Interviewer: The surface this nanobody covers is an acidic patch spanning a helix, a strand and nearby loops, with hydrophobic side chains among the charges. It belongs to the small subunit of molybdopterin converting factor from unclassified Halobacteriales.

The target sequence is: MRWKLFATLAETAGTSKLDVAADSAEPTLREAVDALLVAEPELETQLLDSEGELRSHIHLLCDGEDPFRAADGWETDVAAVDEIALFPPVTGG

The starting binder is: QVQLVESGGGSVQPGESLRLSCQASGRISDNYIMAWYRQAPGKQRELVARISLLGYSDYGDSAWGRFTISRDNTRNTVYLQMTSLNVEDTAVYYCNGLFPPPDDKYIVRSYWGRGTQVTVSS

A model of the two together, with the target as the first chain:
Amino acid sequence: MRWKLFATLAETAGTSKLDVAADSAEPTLREAVDALLVAEPELETQLLDSEGELRSHIHLLCDGEDPFRAADGWETDVAAVDEIALFPPVTGG
Amino acid sequence: QVQLVESGGGSVQPGESLRLSCQASGRISDNYIMAWYRQAPGKQRELVARISLLGYSDYGDSAWGRFTISRDNTRNTVYLQMTSLNVEDTAVYYCNGLFPPPDDKYIVRSYWGRGTQVTVSS
Repeated sequence: MRWKLFATLAETAGTSKLDVAADSAEPTLREAVDALLVAEPELETQLLDSEGELRSHIHLLCDGEDPFRAADGWETDVAAVDEIALFPPVTGG
Repeated sequence: QVQLVESGGGSVQPGESLRLSCQASGRISDNYIMAWYRQAPGKQRELVARISLLGYSDYGDSAWGRFTISRDNTRNTVYLQMTSLNVEDTAVYYCNGLFPPPDDKYIVRSYWGRGTQVTVSS
């Protein structure tokens, strides 16, 4: 999966773009995000709350579309997704 | 190479409890995510419980309030404590883990156990 990270997320990862290879036959968004977190563990506190849900001020787009609004959320099939983008909140907190 | 071995399955009556264990062995890095899935006959595999790198727990709708996932990182083992079991919990329970190889953290491998049968019947 190709990832695009913005602002503080890019600073934490040390890059704005990275590739995380995973060998899942039927990848869901949950599995793709978990693979990212295994590769970049310092991102977890920035992306997820204590219940494992996406923090409300984080935006996630699969090829420019919000899967939590327009698809199956965490269960969204991402096999055909080219890029997942992650946007943190604006600096101010 | 990582191997996942489930244990603790069996036959129980409605209302009883079971504790499943999944032990990971082989070349294991410190950063991995573990989960329990289940598949009943004629149904799709579904998430039961997931435990994050920081130990946060996430549960599927069918497990919420009745099951507890936990991990022991010193033994690379994940547990599923199941309580108030009913006939609808009858399934094969699979352990799943996401592990990077030690040499390249950007190549993440998904591993599955063989499953352990849980049967709830009166």

How should we read the comparisons?

Designer: All the structures and effects on binding described here are computed predictions, with no laboratory measurement behind them. Each mutant is compared with the template, the best design so far. Mutations are always in the binder, and numbering runs sequentially along each chain rather than following an antibody scheme.

Interviewer: What happens with Leu98→Arg and Tyr106→Trp, both in CDR3?

Designer: This mutant is predicted to bind far worse. In the template, Leu98 rests against target Asp34, while Tyr106 touches target Leu18 and Ala39 and hydrogen-bonds to Glu40 and the Ala21 backbone. The mutant has no reliable placement. Either larger side chain may fit poorly, but their effects cannot be separated.

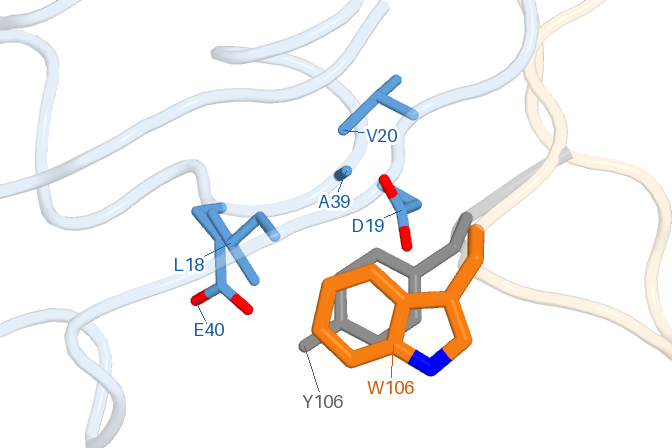
Tyr106→Trp near target Leu18, Ala39 and Glu40, with the old side chain gray, the new one orange and target residues blue. Here and below, any dashes link polar atoms that lie close in one sampled model; the description keeps to bonds found in a majority of the models.

Interviewer: And Ser57→Ala with Pro100→Ala?

Designer: The pair is predicted to be helpful and enters the template. Position 57 in CDR2 still only grazes target Ser50 and Glu51, and position 100 in CDR3 still lies against target Val38. These unchanged contacts do not explain the gain.

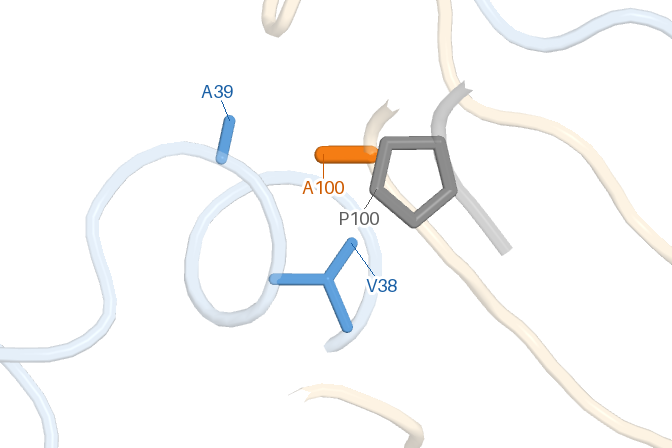
Pro100→Ala beside target Val38 and Ala39.

Interviewer: What about Ile33→Phe and Val108→Phe?

Designer: They are predicted to be very harmful. Ile33 in CDR1 sits on target Asp34 and Val38. Val108 in CDR3 nestles among target Val20, Ala35 and Val38, its backbone bonded to that of Ala21. No trustworthy complex emerges with the phenylalanines, perhaps because one or both rings lack room against the helix.

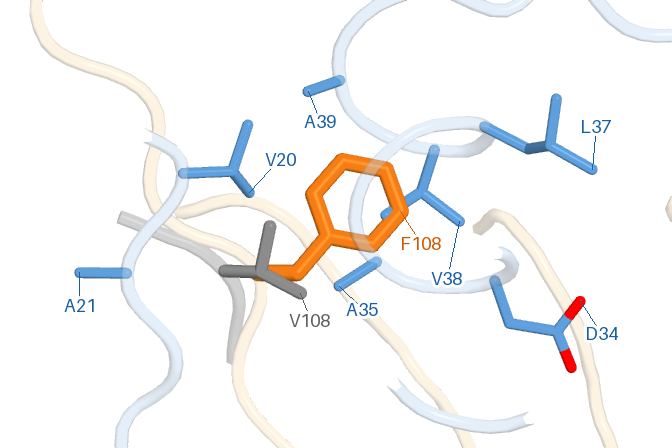
Val108→Phe overlaid on the template's pose, near target Val20, Ala35 and Val38.

Interviewer: How do Arg50→Lys and Leu98→Phe fare?

Designer: Binding is predicted to be worse. Lysine at CDR2 position 50 keeps the salt bridge to target Asp34 and, like arginine, sits near the positive charge of target Arg30. Phe98 touches target Glu31, whereas leucine touches Asp34 and Val38. That shift may matter, though the lysine could also contribute.

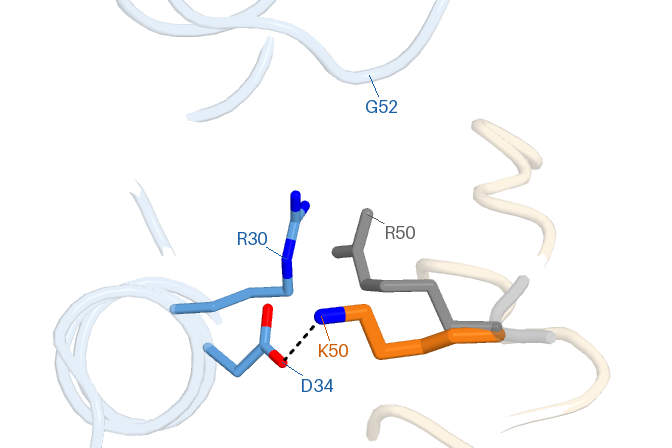
Arg50→Lys beside target Arg30 and Asp34.

Interviewer: What of Arg50→Asn together with Ala100→Pro?

Designer: That mutant is predicted to bind much worse, and its position on the target is uncertain. Proline at 100 is compatible with the starting interface, so suspicion falls on Asn50. Short and neutral, it cannot reproduce arginine's salt bridge to target Asp34.

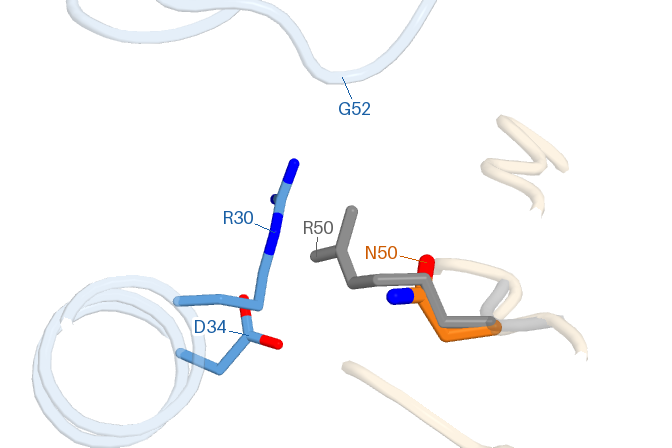
Arg50→Asn superimposed on the template's pose, near target Arg30 and Asp34.

Interviewer: And Leu53→Gln with Val108→Ala?

Designer: These are predicted to be harmful. Leu53 in CDR2 covers target Leu37, Val38 and Pro41 and makes a backbone hydrogen bond to Glu44, whereas glutamine finds no lasting contact. Ala108 keeps its backbone bond to target Ala21 and touches Ala22 and Ala35, but leaves Val20 and Val38. Contacts gained elsewhere, such as binder Tyr56 against target Thr45, apparently cannot repay the lost hydrophobic packing.

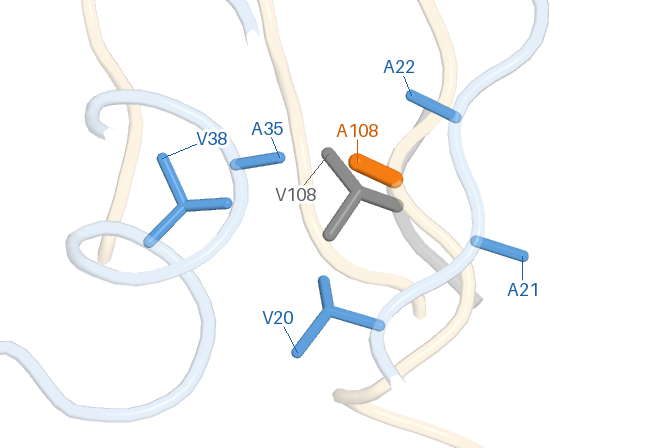
Val108→Ala among target Val20, Ala21, Ala22, Ala35 and Val38.

Interviewer: What do Ile33→Trp and Leu54→Tyr do?

Designer: Far worse binding is predicted, with no dependable arrangement of the chains. In the template, Ile33 meets target Asp34 and Val38, and Leu54 in CDR2 leans on target Glu44. As with phenylalanine, a ring at 33 may crowd the helix, but both mutants carry a second mutation.

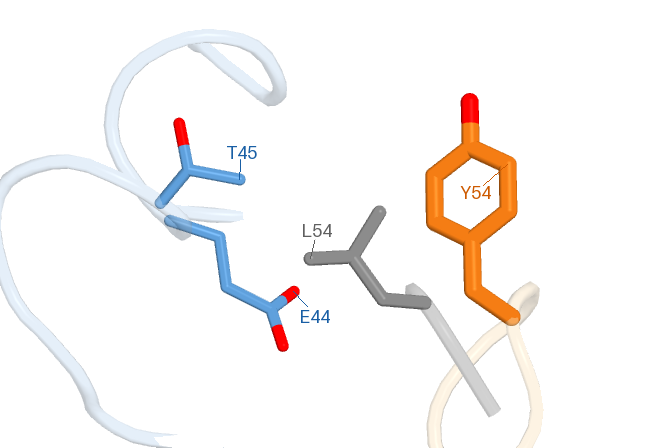
Leu54→Tyr overlaid on the template's pose, beside target Glu44 and Thr45.

Interviewer: How about Asn31→His and Ile33→Ala, both in CDR1?

Designer: The mutant is predicted to bind worse. Asn31 only brushes target Val38, while His31 settles against target Pro41, and binder Lys105 picks up target Ala39. However, Ala33 loses target Asp34 and scarcely reaches Val38. Taken with the aromatic mutants, this suggests that position 33 suits a medium-sized side chain.

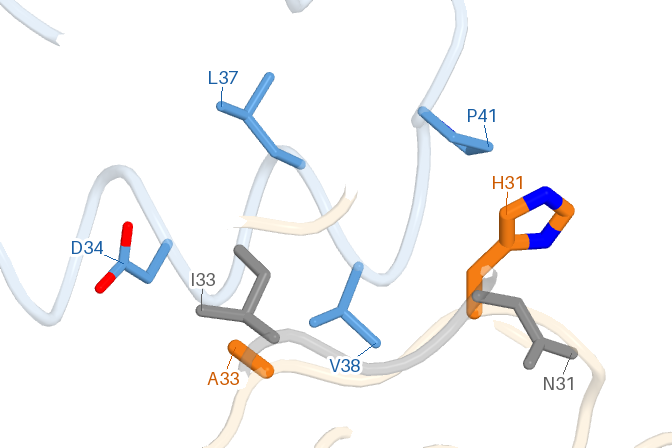
Ile33→Ala and Asn31→His near target Asp34, Val38 and Pro41.

Interviewer: What follows from Leu98→Gly and Ser110→Arg?

Designer: They are predicted to be severely harmful. Leu98 ordinarily contacts target Asp34 and Val38, and Ser110 in CDR3 has a backbone hydrogen bond with target Asp23. Glycine removes the packing side chain and may loosen the loop, but the modelled complex is too uncertain to show what either mutation does.

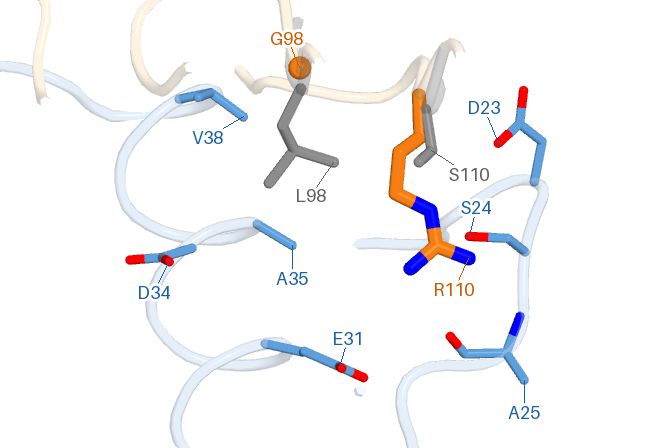
Ser110→Arg and Leu98→Gly laid over the template's pose, near target Asp23, Asp34 and Val38.

Interviewer: And Ser52→Lys with Arg109→Lys?

Designer: Predicted binding is worse. Ser52 in CDR2 hydrogen-bonds to target Glu44, while lysine merely skims Glu44, Glu51 and Gly52. In CDR3, Lys109 makes fuller contact with target Asp23 than arginine does. The lost hydrogen bond is a plausible cost: a positive charge near an acid does not guarantee a salt bridge.

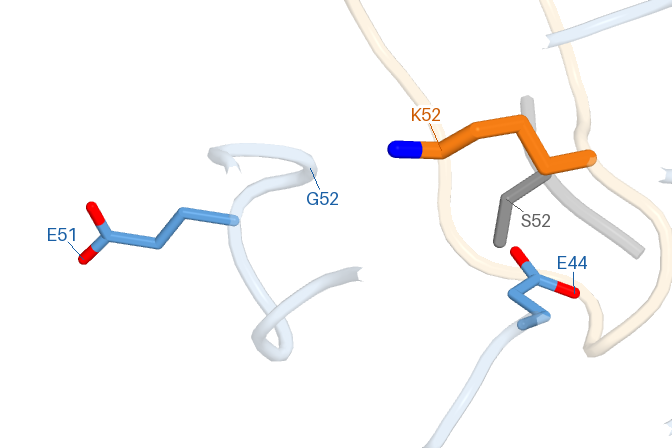
Ser52→Lys near target Glu44, Glu51 and Gly52.

Interviewer: What does Asp58→Thr do alone?

Designer: It is predicted to bind better, and this mutant becomes the template. Asp58 in CDR2 forms a salt bridge with target Arg30 but also lies near the negative target Glu53. Threonine gives up the bridge and hydrogen-bonds to the backbone of target Glu51. The new bond and the relief from repulsion seem to outweigh the lost attraction.

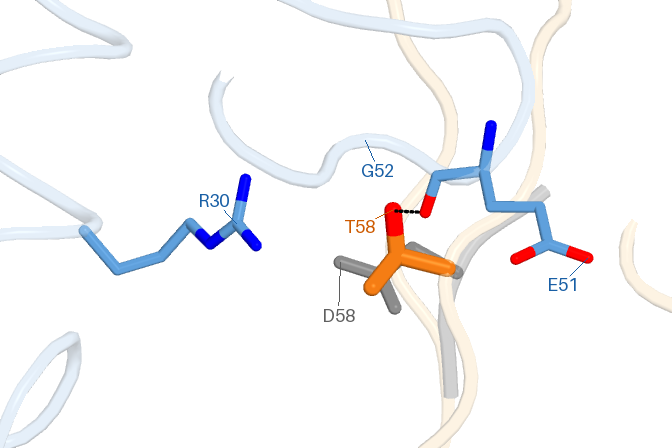
Asp58→Thr with target Arg30, Glu51 and Gly52.

Interviewer: How does Arg109→Val compare?

Designer: It is predicted to be harmless, with no real gain, so arginine stays. In this template Arg109 forms a salt bridge with target Asp23. Valine simply rests against that residue, while binder Val108 and Ser110 gain bonds from their backbones to its backbone, which may compensate.

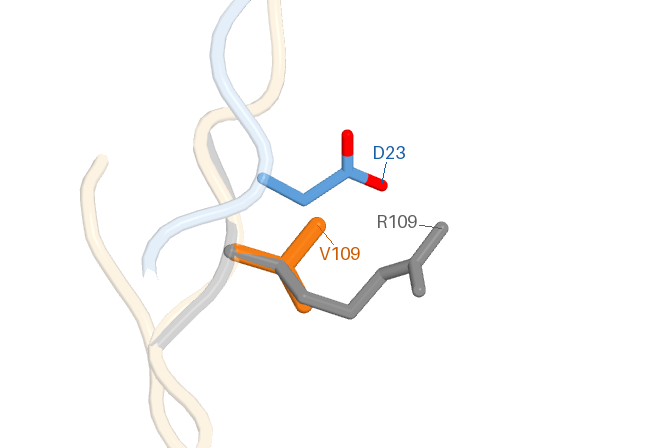
Arg109→Val beside target Asp23.

Interviewer: And Tyr106→Phe?

Designer: Binding is predicted to be about the same, and tyrosine stays. Phenylalanine loses the hydrogen bond and packing with target Glu40, but keeps Leu18, Ala39 and the backbone bond to Ala21. Binder Leu53 also gains a backbone bond to target Glu44. The hydroxyl appears dispensable.

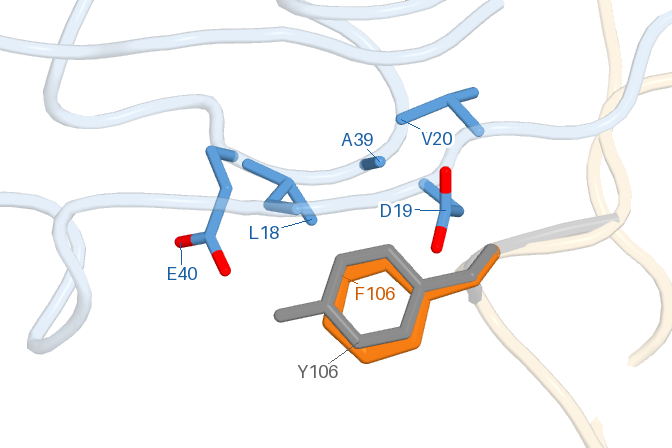
Tyr106→Phe near target Leu18, Ala39 and Glu40.

Interviewer: What about Thr58→Tyr with Tyr106→Ser?

Designer: That combination is predicted to be harmful. Tyr58 trades the hydrogen bond to target Glu51 for packing against target Arg30, Glu53 and Trp74. Ser106 retains only the backbone bond to target Ala21. Binder Arg50 and Leu53 also lose packing against target Asp34 and Leu37, respectively. Since phenylalanine is tolerated at 106, losing the ring may matter, although Tyr58 could share the blame.

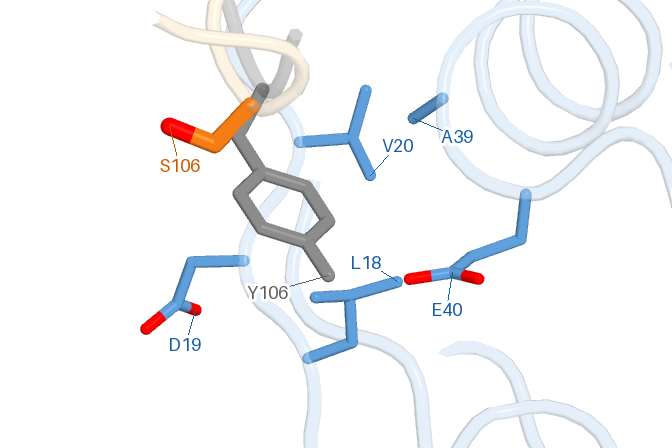
Tyr106→Ser near target Leu18, Ala39 and Glu40.

Interviewer: What is the effect of Tyr56→Ala?

Designer: The mutation is predicted to be harmless but no better, leaving the template unchanged. Either side chain at this CDR2 position touches target Ser50, so the ring seems to add little.

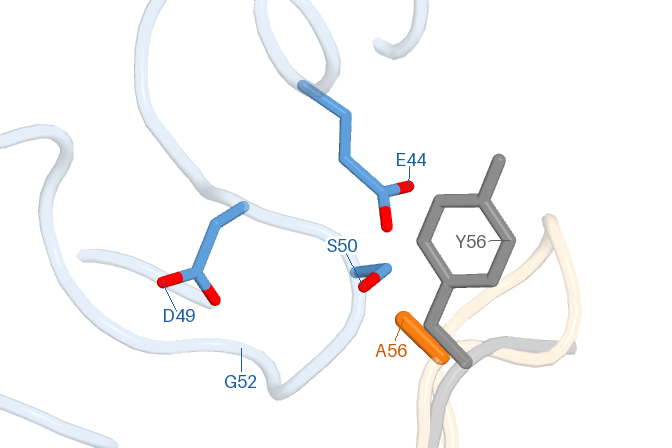
Tyr56→Ala near target Asp49 and Ser50.

Interviewer: And Pro101→Ala with Lys105→Arg?

Designer: These CDR3 mutations are predicted to be helpful, and both are kept. Position 101 has no consistent target contact before or after. Arg105 preserves lysine's salt bridge to target Glu40 and drops its contact with Ala39. The contacts do not account for the improvement, and neither mutation can be credited alone.

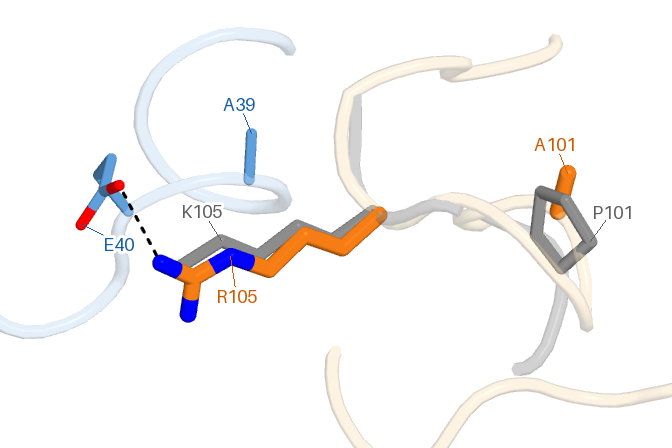
Lys105→Arg and Pro101→Ala with target Ala39 and Glu40.

Interviewer: Which design comes out best overall?

Designer: The one carrying Ser57→Ala, Asp58→Thr, Pro100→Ala, Pro101→Ala and Lys105→Arg. It is predicted to bind far better than the starting binder, and its interface is modelled with confidence.

Its sequence is: QVQLVESGGGSVQPGESLRLSCQASGRISDNYIMAWYRQAPGKQRELVARISLLGYATYGDSAWGRFTISRDNTRNTVYLQMTSLNVEDTAVYYCNGLFAAPDDRYIVRSYWGRGTQVTVSS

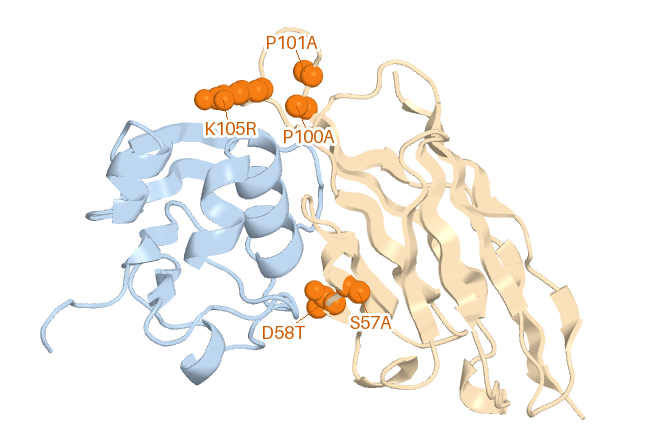
The whole final complex, with the target pale blue, the binder pale orange and side chains that differ from the start as orange spheres.

Interviewer: So what does this target want from a binder?

Designer: The predictions favor medium-sized aliphatic side chains at binder positions 33, 53, 98 and 108, covering the target's helical surface from Glu31 to Pro41. They also favor an aromatic ring at binder 106, with the backbones of 106 and 108 bonded to target Ala21.

Around that core, the favored polar pairs are binder Arg50 with target Asp34, binder Ser52 with target Glu44, and binder Arg105 with target Glu40. Neutral threonine in place of aspartate at 58 is the only gain traced to a single mutation. The alanines at 57, 100 and 101 arrive in favorable pairs, while 56 tolerates alanine and 109 valine.

The predictions argue against rings at 33, 98 or 108, against trimming the core to alanine or glycine, and against a polar residue at 53, asparagine at 50 or lysine at 52. Those warnings come from paired mutations, so each remains an inference.